The site posed a mixed chemical problem: an antibody Fv had to meet tryptophan, proline and histidine rings alongside arginines and glutamates. The target was a bacterial OB-fold protein of the tRNA/helicase nucleic acid binding type, possibly a single domain of it. All structures and binding effects here were predicted by computation, and none was measured in a laboratory.

Target sequence: MRSYSRWLLAAVLWVLASVAWAHHGWSAYDNQNELTLTGTVVSAVFEWPHAEVVIDTGEKQWRVVLAPPSRTRARGLLPEWVTEGATVTVVGYPHRVDEVELRAERIIVGDEAIELR

Starting Fv: VH: QVQLPESGPRLVKPSETLSLTCSVSGESITNEDYIWTWIRQHPGKGLEWIGNIDSTGLTEYSPSLKTRLTISIDTSKNQFYLRLNSATAADTAVYYCARGREGDEDDFDSQSPFSVWGQGTTVTVSS VL: DIVMTQSPLSLPVTPGEPASISCRSSQSPLRSSENRFVDWYLQKPGQSPQLLIYLISNRDSGVPDRFSGSGSGTYFTLKISRVEAEDVGVYYCMQVFPGYITFGQGTKVEIK

The predicted pose of the binder on its target:
Amino acid sequence: MRSYSRWLLAAVLWVLASVAWAHHGWSAYDNQNELTLTGTVVSAVFEWPHAEVVIDTGEKQWRVVLAPPSRTRARGLLPEWVTEGATVTVVGYPHRVDEVELRAERIIVGDEAIELR
Amino acid sequence: QVQLPESGPRLVKPSETLSLTCSVSGESITNEDYIWTWIRQHPGKGLEWIGNIDSTGLTEYSPSLKTRLTISIDTSKNQFYLRLNSATAADTAVYYCARGREGDEDDFDSQSPFSVWGQGTTVTVSS
Amino acid sequence: DIVMTQSPLSLPVTPGEPASISCRSSQSPLRSSENRFVDWYLQKPGQSPQLLIYLISNRDSGVPDRFSGSGSGTYFTLKISRVEAEDVGVYYCMQVFPGYITFGQGTKVEIK
Repeated sequence: MRSYSRWLLAAVLWVLASVAWAHHGWSAYDNQNELTLTGTVVSAVFEWPHAEVVIDTGEKQWRVVLAPPSRTRARGLLPEWVTEGATVTVVGYPHRVDEVELRAERIIVGDEAIELR
Repeated sequence: QVQLPESGPRLVKPSETLSLTCSVSGESITNEDYIWTWIRQHPGKGLEWIGNIDSTGLTEYSPSLKTRLTISIDTSKNQFYLRLNSATAADTAVYYCARGREGDEDDFDSQSPFSVWGQGTTVTVSS
Repeated sequence: DIVMTQSPLSLPVTPGEPASISCRSSQSPLRSSENRFVDWYLQKPGQSPQLLIYLISNRDSGVPDRFSGSGSGTYFTLKISRVEAEDVGVYYCMQVFPGYITFGQGTKVEIK
């Protein structure tokens, strides 16, 4: 005779392990679903530990996690390129849980493609 | 072996500028993944973050110190610096430099803010 | 200002017994990525601080497995499953927020 309690316990343990895993590094993002988003910058922040931009794609606002400020600037992204109203394209992976968060491996401003990974 | 010796005057008079140097050895200060940090500890008290700087010169300062604080970097000397203007007795502390890592890679073992610390230097502000 | 509040501030322990230290942030993270940067440091008597735990629950290299970290949101815990004499010192939690880093007040662990 099978017990539903053993399967429910296993499912709960799997969910807890998945949640803990999702809070670490790039594994928190869905690497099977690369997105390319073009939008208008709402705000940008160059503060440790990660630079960030909020972009409006017309359908929703995305919070885009960039590289750390030191890497982002060293790779050639100038903060003045991502001021409010600028058009940017980001390529990256959506967060597995937060539906408006994306971590970018690349940001494109005009003709400049900046590799962040 | 990475080392972060702190150096500078141990006695500073009130109203003068407290100035310290952190000399980085065993690695380059220009690594784009590191953040270089000043932290202090008042006598018998806990740790207090002062501020940090990266290899590009980008700084972040504690709000309580920001108006008196300058952190700078000299990549050719592999050093970074603390200047705290208008010193008072309240600035008496042990000063540490530390290396933080701006980890954003899949390698979780390298993601820690302050994995390397200097030995600390005591600065006394007194007339 | 964001405040990290540790409890207890003083923790006398008997060797071989467990110990638990909590840390509470006065402000919730605005973003899920901000939750990840919580560390624990140990300052042994006469020494510089040393990293124990980073990203809430990861032990630094060489840290014994009797140390463990957990938590989320505004509440974090460091546990020592069996305290040893070498574990005495002051324990600090630390959290990174965008543009701002803050330490807890410290918890002094000593043998009673």

HC and LC mark the antibody's heavy and light chains, each numbered sequentially, and residues without a chain label belong to the target. Each mutant was built on the baseline, the best design up to that point.

## Mutant 1

The HC E60->S and LC V96->I changes together were predicted to help binding. HC E60, in CDR-H2, had rested against E47 and W48 and hydrogen-bonded to the W48 backbone, whereas serine made no lasting contact. In CDR-L3, the larger isoleucine kept W48 and also reached P49. Better nonpolar coverage or removal of an acid beside E47 could have explained the gain. Both changes entered the baseline.

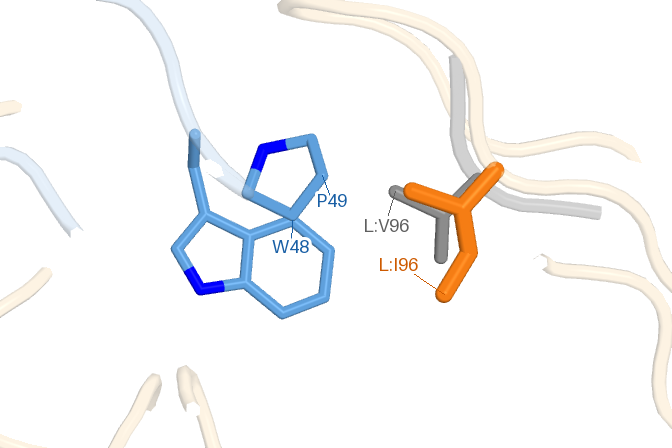
LC V96->I beside W48 and P49, with the old side chain in gray, the new one in orange and target residues in blue. These views use one predicted model apiece and draw its polar contacts as dashes; the discussion ignores those that don't recur across predictions.

## Mutant 2

For HC D104->Q with HC F108->S, the predicted binding outlook was likely neutral. Both sat in CDR-H3. Glutamine gave up the aspartate's salt bridge to R71, only grazing it and G25, and serine lost the phenylalanine's packing on H24. Neither contact seemed essential in this pose. The baseline was kept.

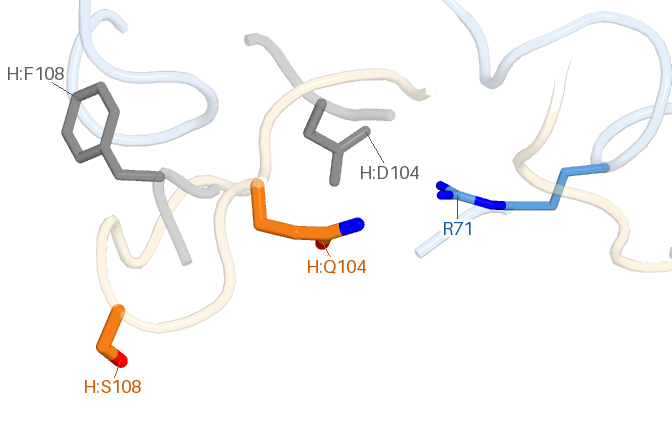
HC D104->Q and HC F108->S with R71, the old binder overlaid on the new pose.

## Mutant 3

After HC D33->N, HC F108->I and LC G99->Y, predicted binding was, tentatively, much reduced. No reliable pose emerged. Previously, HC D33 in CDR-H1 had formed a salt bridge with R71, HC F108 had touched H24, and LC G99 in CDR-L3 had shared a backbone hydrogen bond with W48. Lost charge or crowding at the glycine site were plausible causes, and the mutant was dropped.

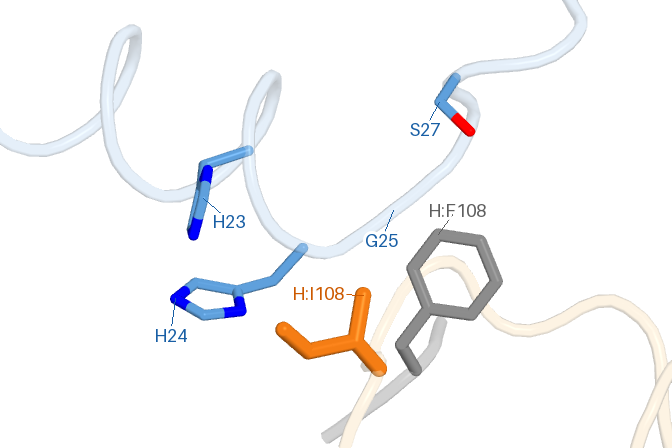
HC F108->I near H23, H24, G25 and S27, the mutant overlaid on the earlier pose.

## Mutant 4

The LC S33->T, LC I96->P and LC F97->H mutant was expected to bind far less tightly than the baseline. It could not be placed with confidence. LC S33 had only brushed E52 and E101, and LC F97 had skimmed W48 and P49, but LC I96 had packed against that pair. Proline may have removed this packing and distorted CDR-L3. None was retained.

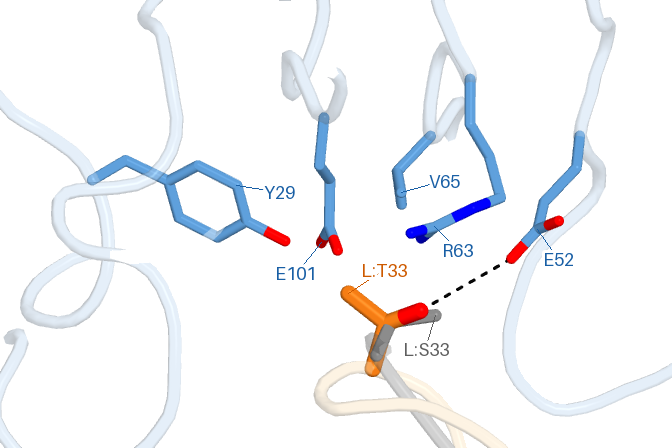
LC S33->T with Y29, E52, R63, V65 and E101.

## Mutant 5

The HC E102->L, HC S110->T and LC N58->Y changes were computed to help binding, and the pose shifted. HC E102, in CDR-H3, had packed on W48, P49 and P68 and hydrogen-bonded to S70. Leucine gave up P68 and S70 but added H50, plausibly suiting these rings better than a charged group. In CDR-L2, tyrosine packed on H23 and H24, where asparagine had held no steady contact. HC 110 had no target partner before or after. All three changes joined the baseline, their separate shares unknown.

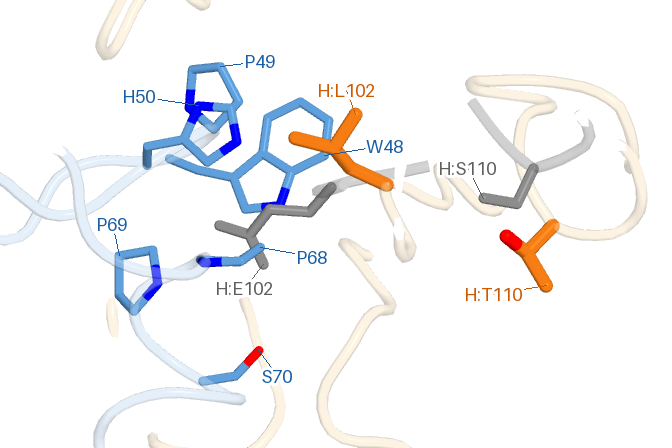
HC E102->L and HC S110->T with W48, P49, H50, P68, P69 and S70.

## Mutant 6

With HC E32->V and LC F37->Y, the modelled binding outlook was likely negative. HC E32, in CDR-H1, had made a salt bridge to R75 and a backbone hydrogen bond to R71. Valine lost both, though it still touched S70 and R71. In CDR-L1, tyrosine kept the phenylalanine's P49 contact but lost H50. The pose moved, also separating HC T56 from R73 and HC F108 from H24. The baseline stood.

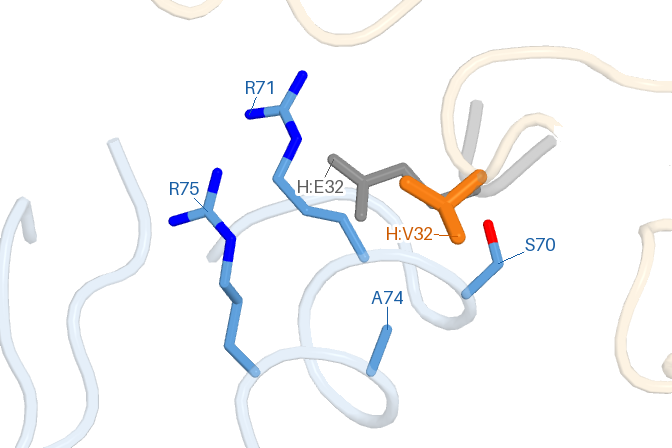
HC E32->V with S70, R71, A74 and R75.

## Mutant 7

Computed binding after HC D104->E, HC S112->V and LC S32->A was, provisionally, sharply reduced. LC S32, in CDR-L1, had hydrogen-bonded to H95 and E101, and alanine, lacking a hydroxyl, held neither. HC 104 lost its faint contacts, while valine at HC 112 gained W48. In the shifted pose, HC L102 left P49 and H50 and HC F108 left H24, losses that apparently outweighed the added packing. The changes were discarded.

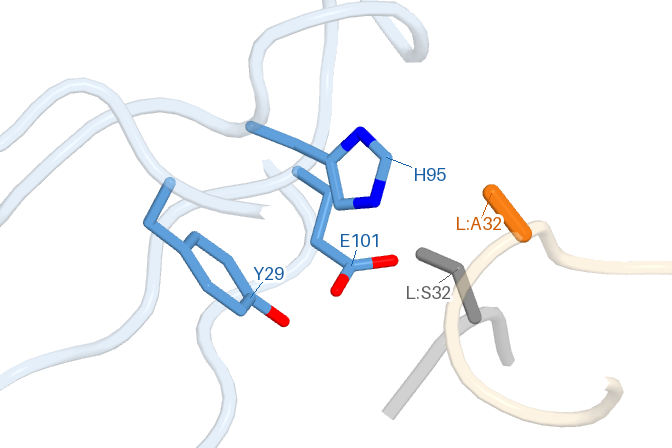
LC S32->A with Y29, H95 and E101.

## Mutant 8

The HC E32->V and HC T110->L mutant was predicted to bind less tightly than the baseline. Valine again lost the R75 salt bridge, and here retained only S70. Leucine, like threonine, made no stable target contact, yet elsewhere in CDR-H3, HC L102 lost H50 and HC F108 traded H24 for R103. The missing charge pair or a disturbed loop may have been responsible. Neither change was kept.

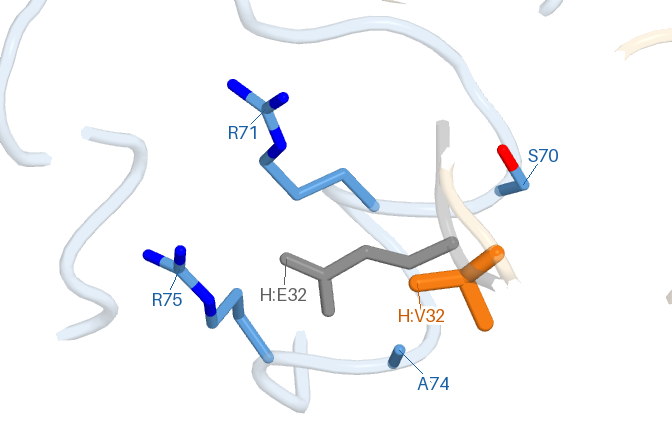
HC E32->V beside S70, R71, A74 and R75.

## Mutant 9

The HC I35->K, HC D54->G and LC R36->N changes were predicted to hurt binding badly. The model gave no trustworthy placement. HC I35 had packed on W48, HC D54 had lain against S70, and LC R36 had hydrogen-bonded to the H23 backbone. Lysine perhaps put a charge where a hydrophobic group fitted better, but the other losses could also have mattered. The baseline remained.

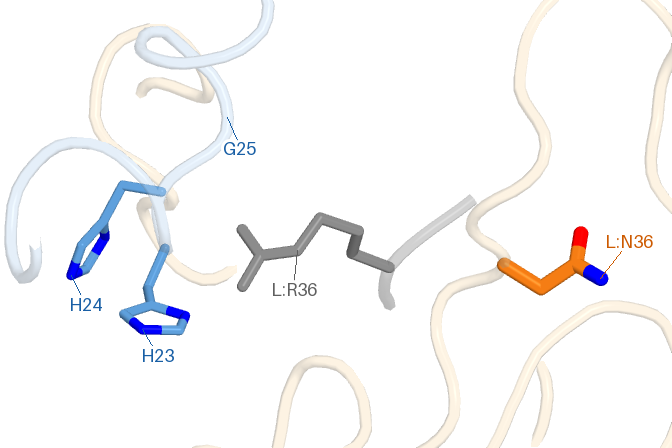
LC R36->N near H23, H24 and G25, the mutant overlaid on the earlier pose.

## Mutant 10

For HC T110->L with LC F37->Y, the computed binding outlook was likely negative. Tyrosine again touched P49 without H50, and HC L102 also lost H50, although HC 110 stayed clear of the target. The added hydroxyl may have fitted poorly beside the histidine. Mutants 6, 8 and 10 covered every pairing of three changes, so no single one explained all three declines. This pair was also dropped.

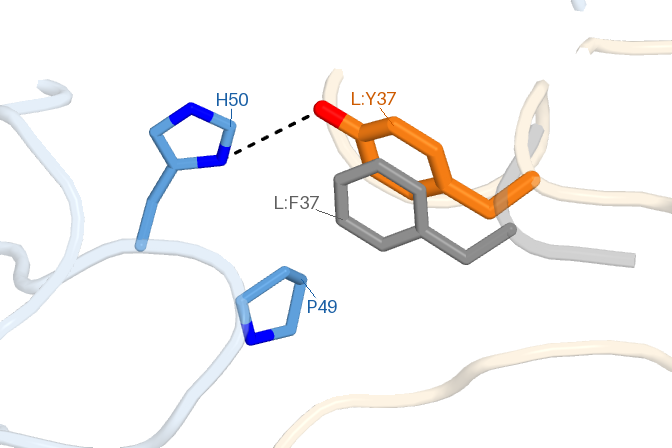
LC F37->Y with P49 and H50.

## Mutant 11

Predicted binding after HC D54->L, HC E105->N and LC I96->F was, tentatively, greatly reduced. The pose became too uncertain to interpret. The original residues had packed on S70, on G25, and on W48 and P49, respectively. Taken with mutant 4, this hinted that LC 96 suited a branched aliphatic side chain better than a ring, though neither mutant isolated it. Nothing was carried forward.

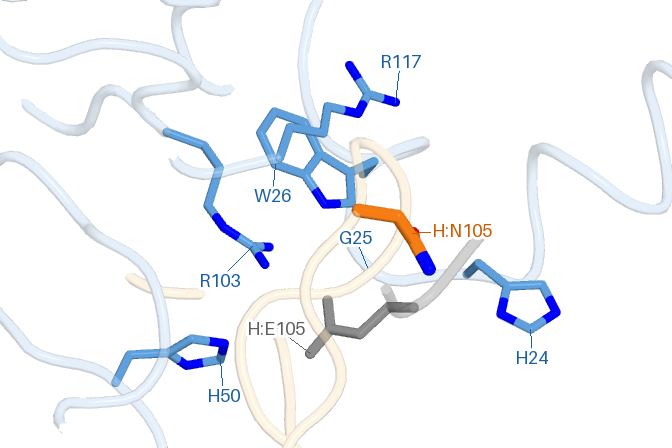
HC E105->N with H24, G25, W26, H50, R103 and R117, the mutant overlaid on the earlier pose.

## Mutant 12

The LC R31->E, LC S32->F and LC Y58->L mutant was expected to bind much less tightly than the baseline. LC R31 had formed a salt bridge with E52, hydrogen-bonded to the H50 backbone and packed on R63. Glutamate kept none of this, probably being repelled by E52. Phenylalanine, like alanine earlier, lost the hydrogen bonds to H95 and E101, and leucine lost H23 and H24. The pose shifted, and the mutant was set aside.

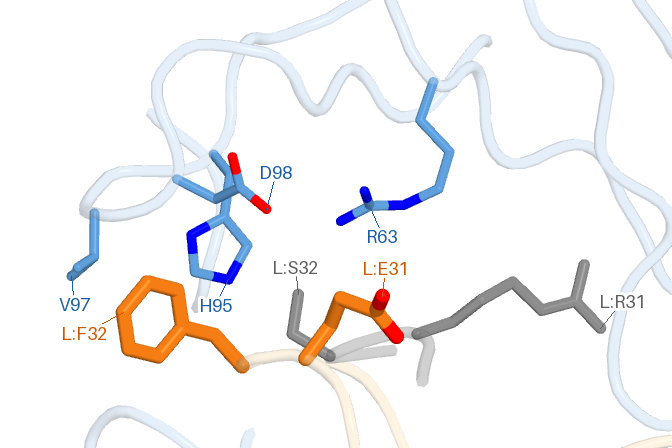
LC R31->E and LC S32->F with R63, H95, V97 and D98, the old binder overlaid on the new pose.

## Mutant 13

The HC Y34->T, HC Q111->N and LC P98->N changes were modelled as hurting binding severely. Their direct contacts explained little: HC 34 still grazed S70, HC 111 had no partner, and LC 98 lost only glancing contacts with E47, W48 and P49. However, LC G99 lost its backbone bond to W48 and HC L102 lost H50, while LC I101 gained W48. The proline may have held CDR-L3 in shape. The baseline was unchanged.

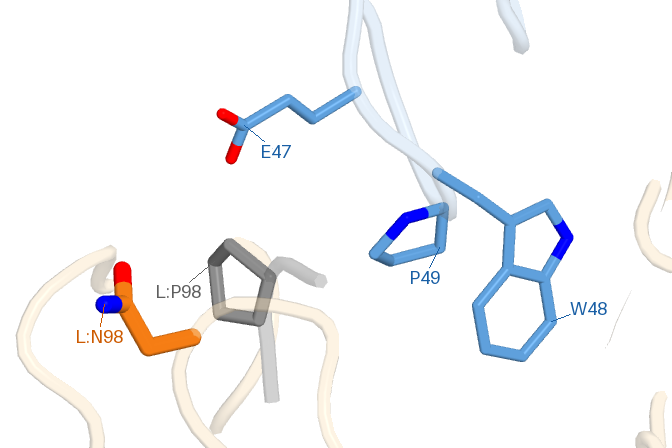
LC P98->N with E47, W48 and P49.

## Mutant 14

With HC E32->L and LC R31->H, the predicted binding outlook was likely negative. Leucine packed on S70 and A74 but lost R71 and R75. Histidine hydrogen-bonded to R63 but lost E52 and the H50 backbone. The new contacts apparently could not replace the salt bridges, and neither change was adopted.

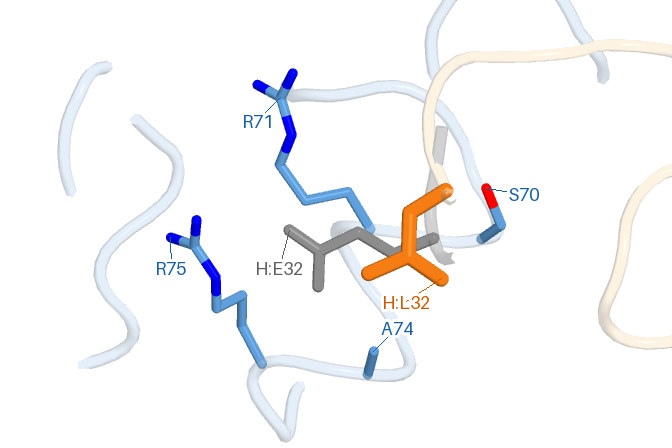
HC E32->L with S70, R71, A74 and R75.

## Mutant 15

Modelled binding after HC E32->D and LC Y58->N was, tentatively, reduced. Aspartate kept the charge and packed on S70, R71 and A74, yet lost the R75 salt bridge and the backbone bond to R71, suggesting that length also mattered. The restored asparagine merely brushed H23, where tyrosine had covered both H23 and H24. The baseline held.

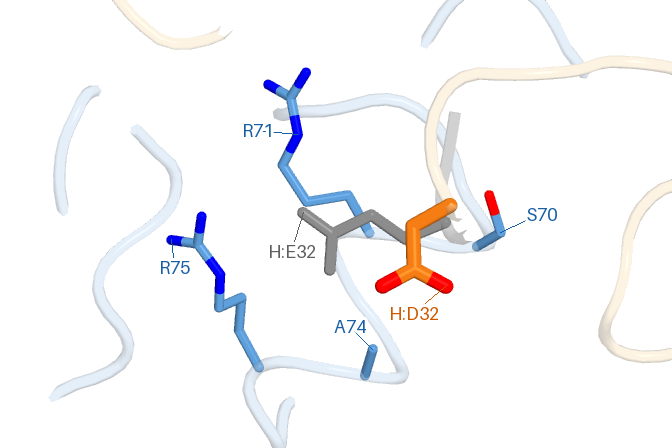
HC E32->D with S70, R71, A74 and R75.

## Mutant 16

The HC L58->M, HC D104->G and HC E105->D mutant was predicted to bind far less tightly than the baseline. Methionine, in CDR-H2, added F46 to the P69 contact, glycine made a backbone hydrogen bond to R71, and aspartate lost G25. As the pose shifted, HC D109 reached G25 and HC F108 exchanged H24 for W26 and R103. These contacts did not account for so large a decline, and the changes were left out.

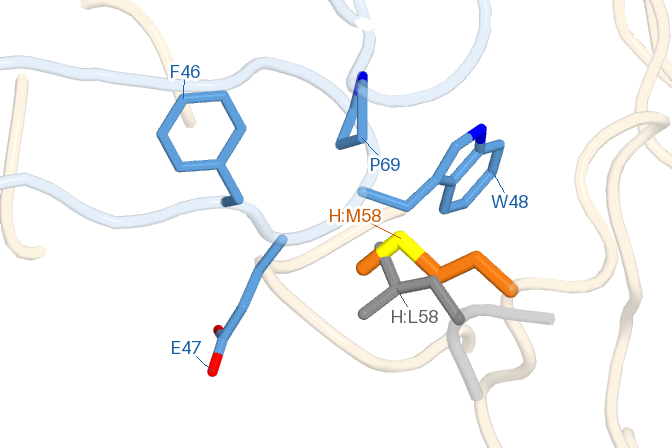
HC L58->M with F46, E47, W48 and P69.

## What the predictions favored

The best design was mutant 5, carrying HC E60->S, HC E102->L, HC S110->T, LC N58->Y and LC V96->I. It was predicted to bind far better than the starting Fv, with moderate confidence in its interface.

Final Fv: VH: QVQLPESGPRLVKPSETLSLTCSVSGESITNEDYIWTWIRQHPGKGLEWIGNIDSTGLTSYSPSLKTRLTISIDTSKNQFYLRLNSATAADTAVYYCARGRLGDEDDFDTQSPFSVWGQGTTVTVSS VL: DIVMTQSPLSLPVTPGEPASISCRSSQSPLRSSENRFVDWYLQKPGQSPQLLIYLISYRDSGVPDRFSGSGSGTYFTLKISRVEAEDVGVYYCMQIFPGYITFGQGTKVEIK

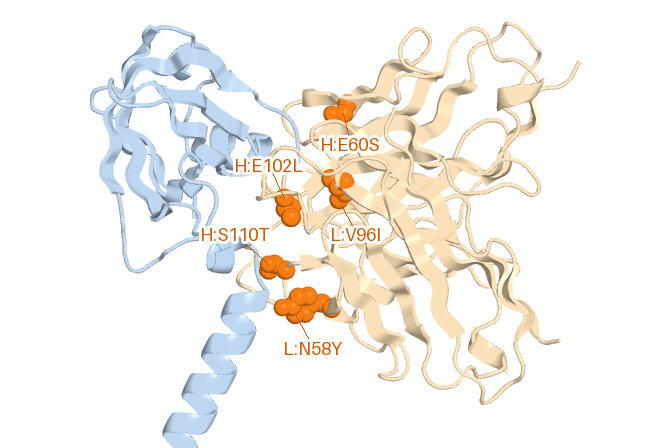
The final complex, with the target in pale blue, the binder in pale orange and side chains differing from the start as orange spheres.

Because changes always came in groups, each positional preference remained an inference. The predictions favored nonpolar coverage of the W48, P49 and H50 loop: aliphatic side chains at HC I35, HC L102 and LC I96, phenylalanine at LC F37, and the LC G99 backbone bonded to W48. They also favored an aromatic ring at LC Y58 against H23 and H24.

Around that center, they favored polar groups of matching charge and reach: glutamate at HC E32 for R75, arginine at LC R31 for E52, and a small hydroxyl side chain at LC S32 for H95 and E101. The acids HC D33 and HC D106 paired with R71 and R117, though the latter was never varied.

The predictions argued against shortening or neutralizing HC E32, reversing the charge at LC R31, putting charge against W48, or disturbing CDR-L3 at LC I96, LC P98 and LC G99. Extra contacts were no advantage when established ones were lost.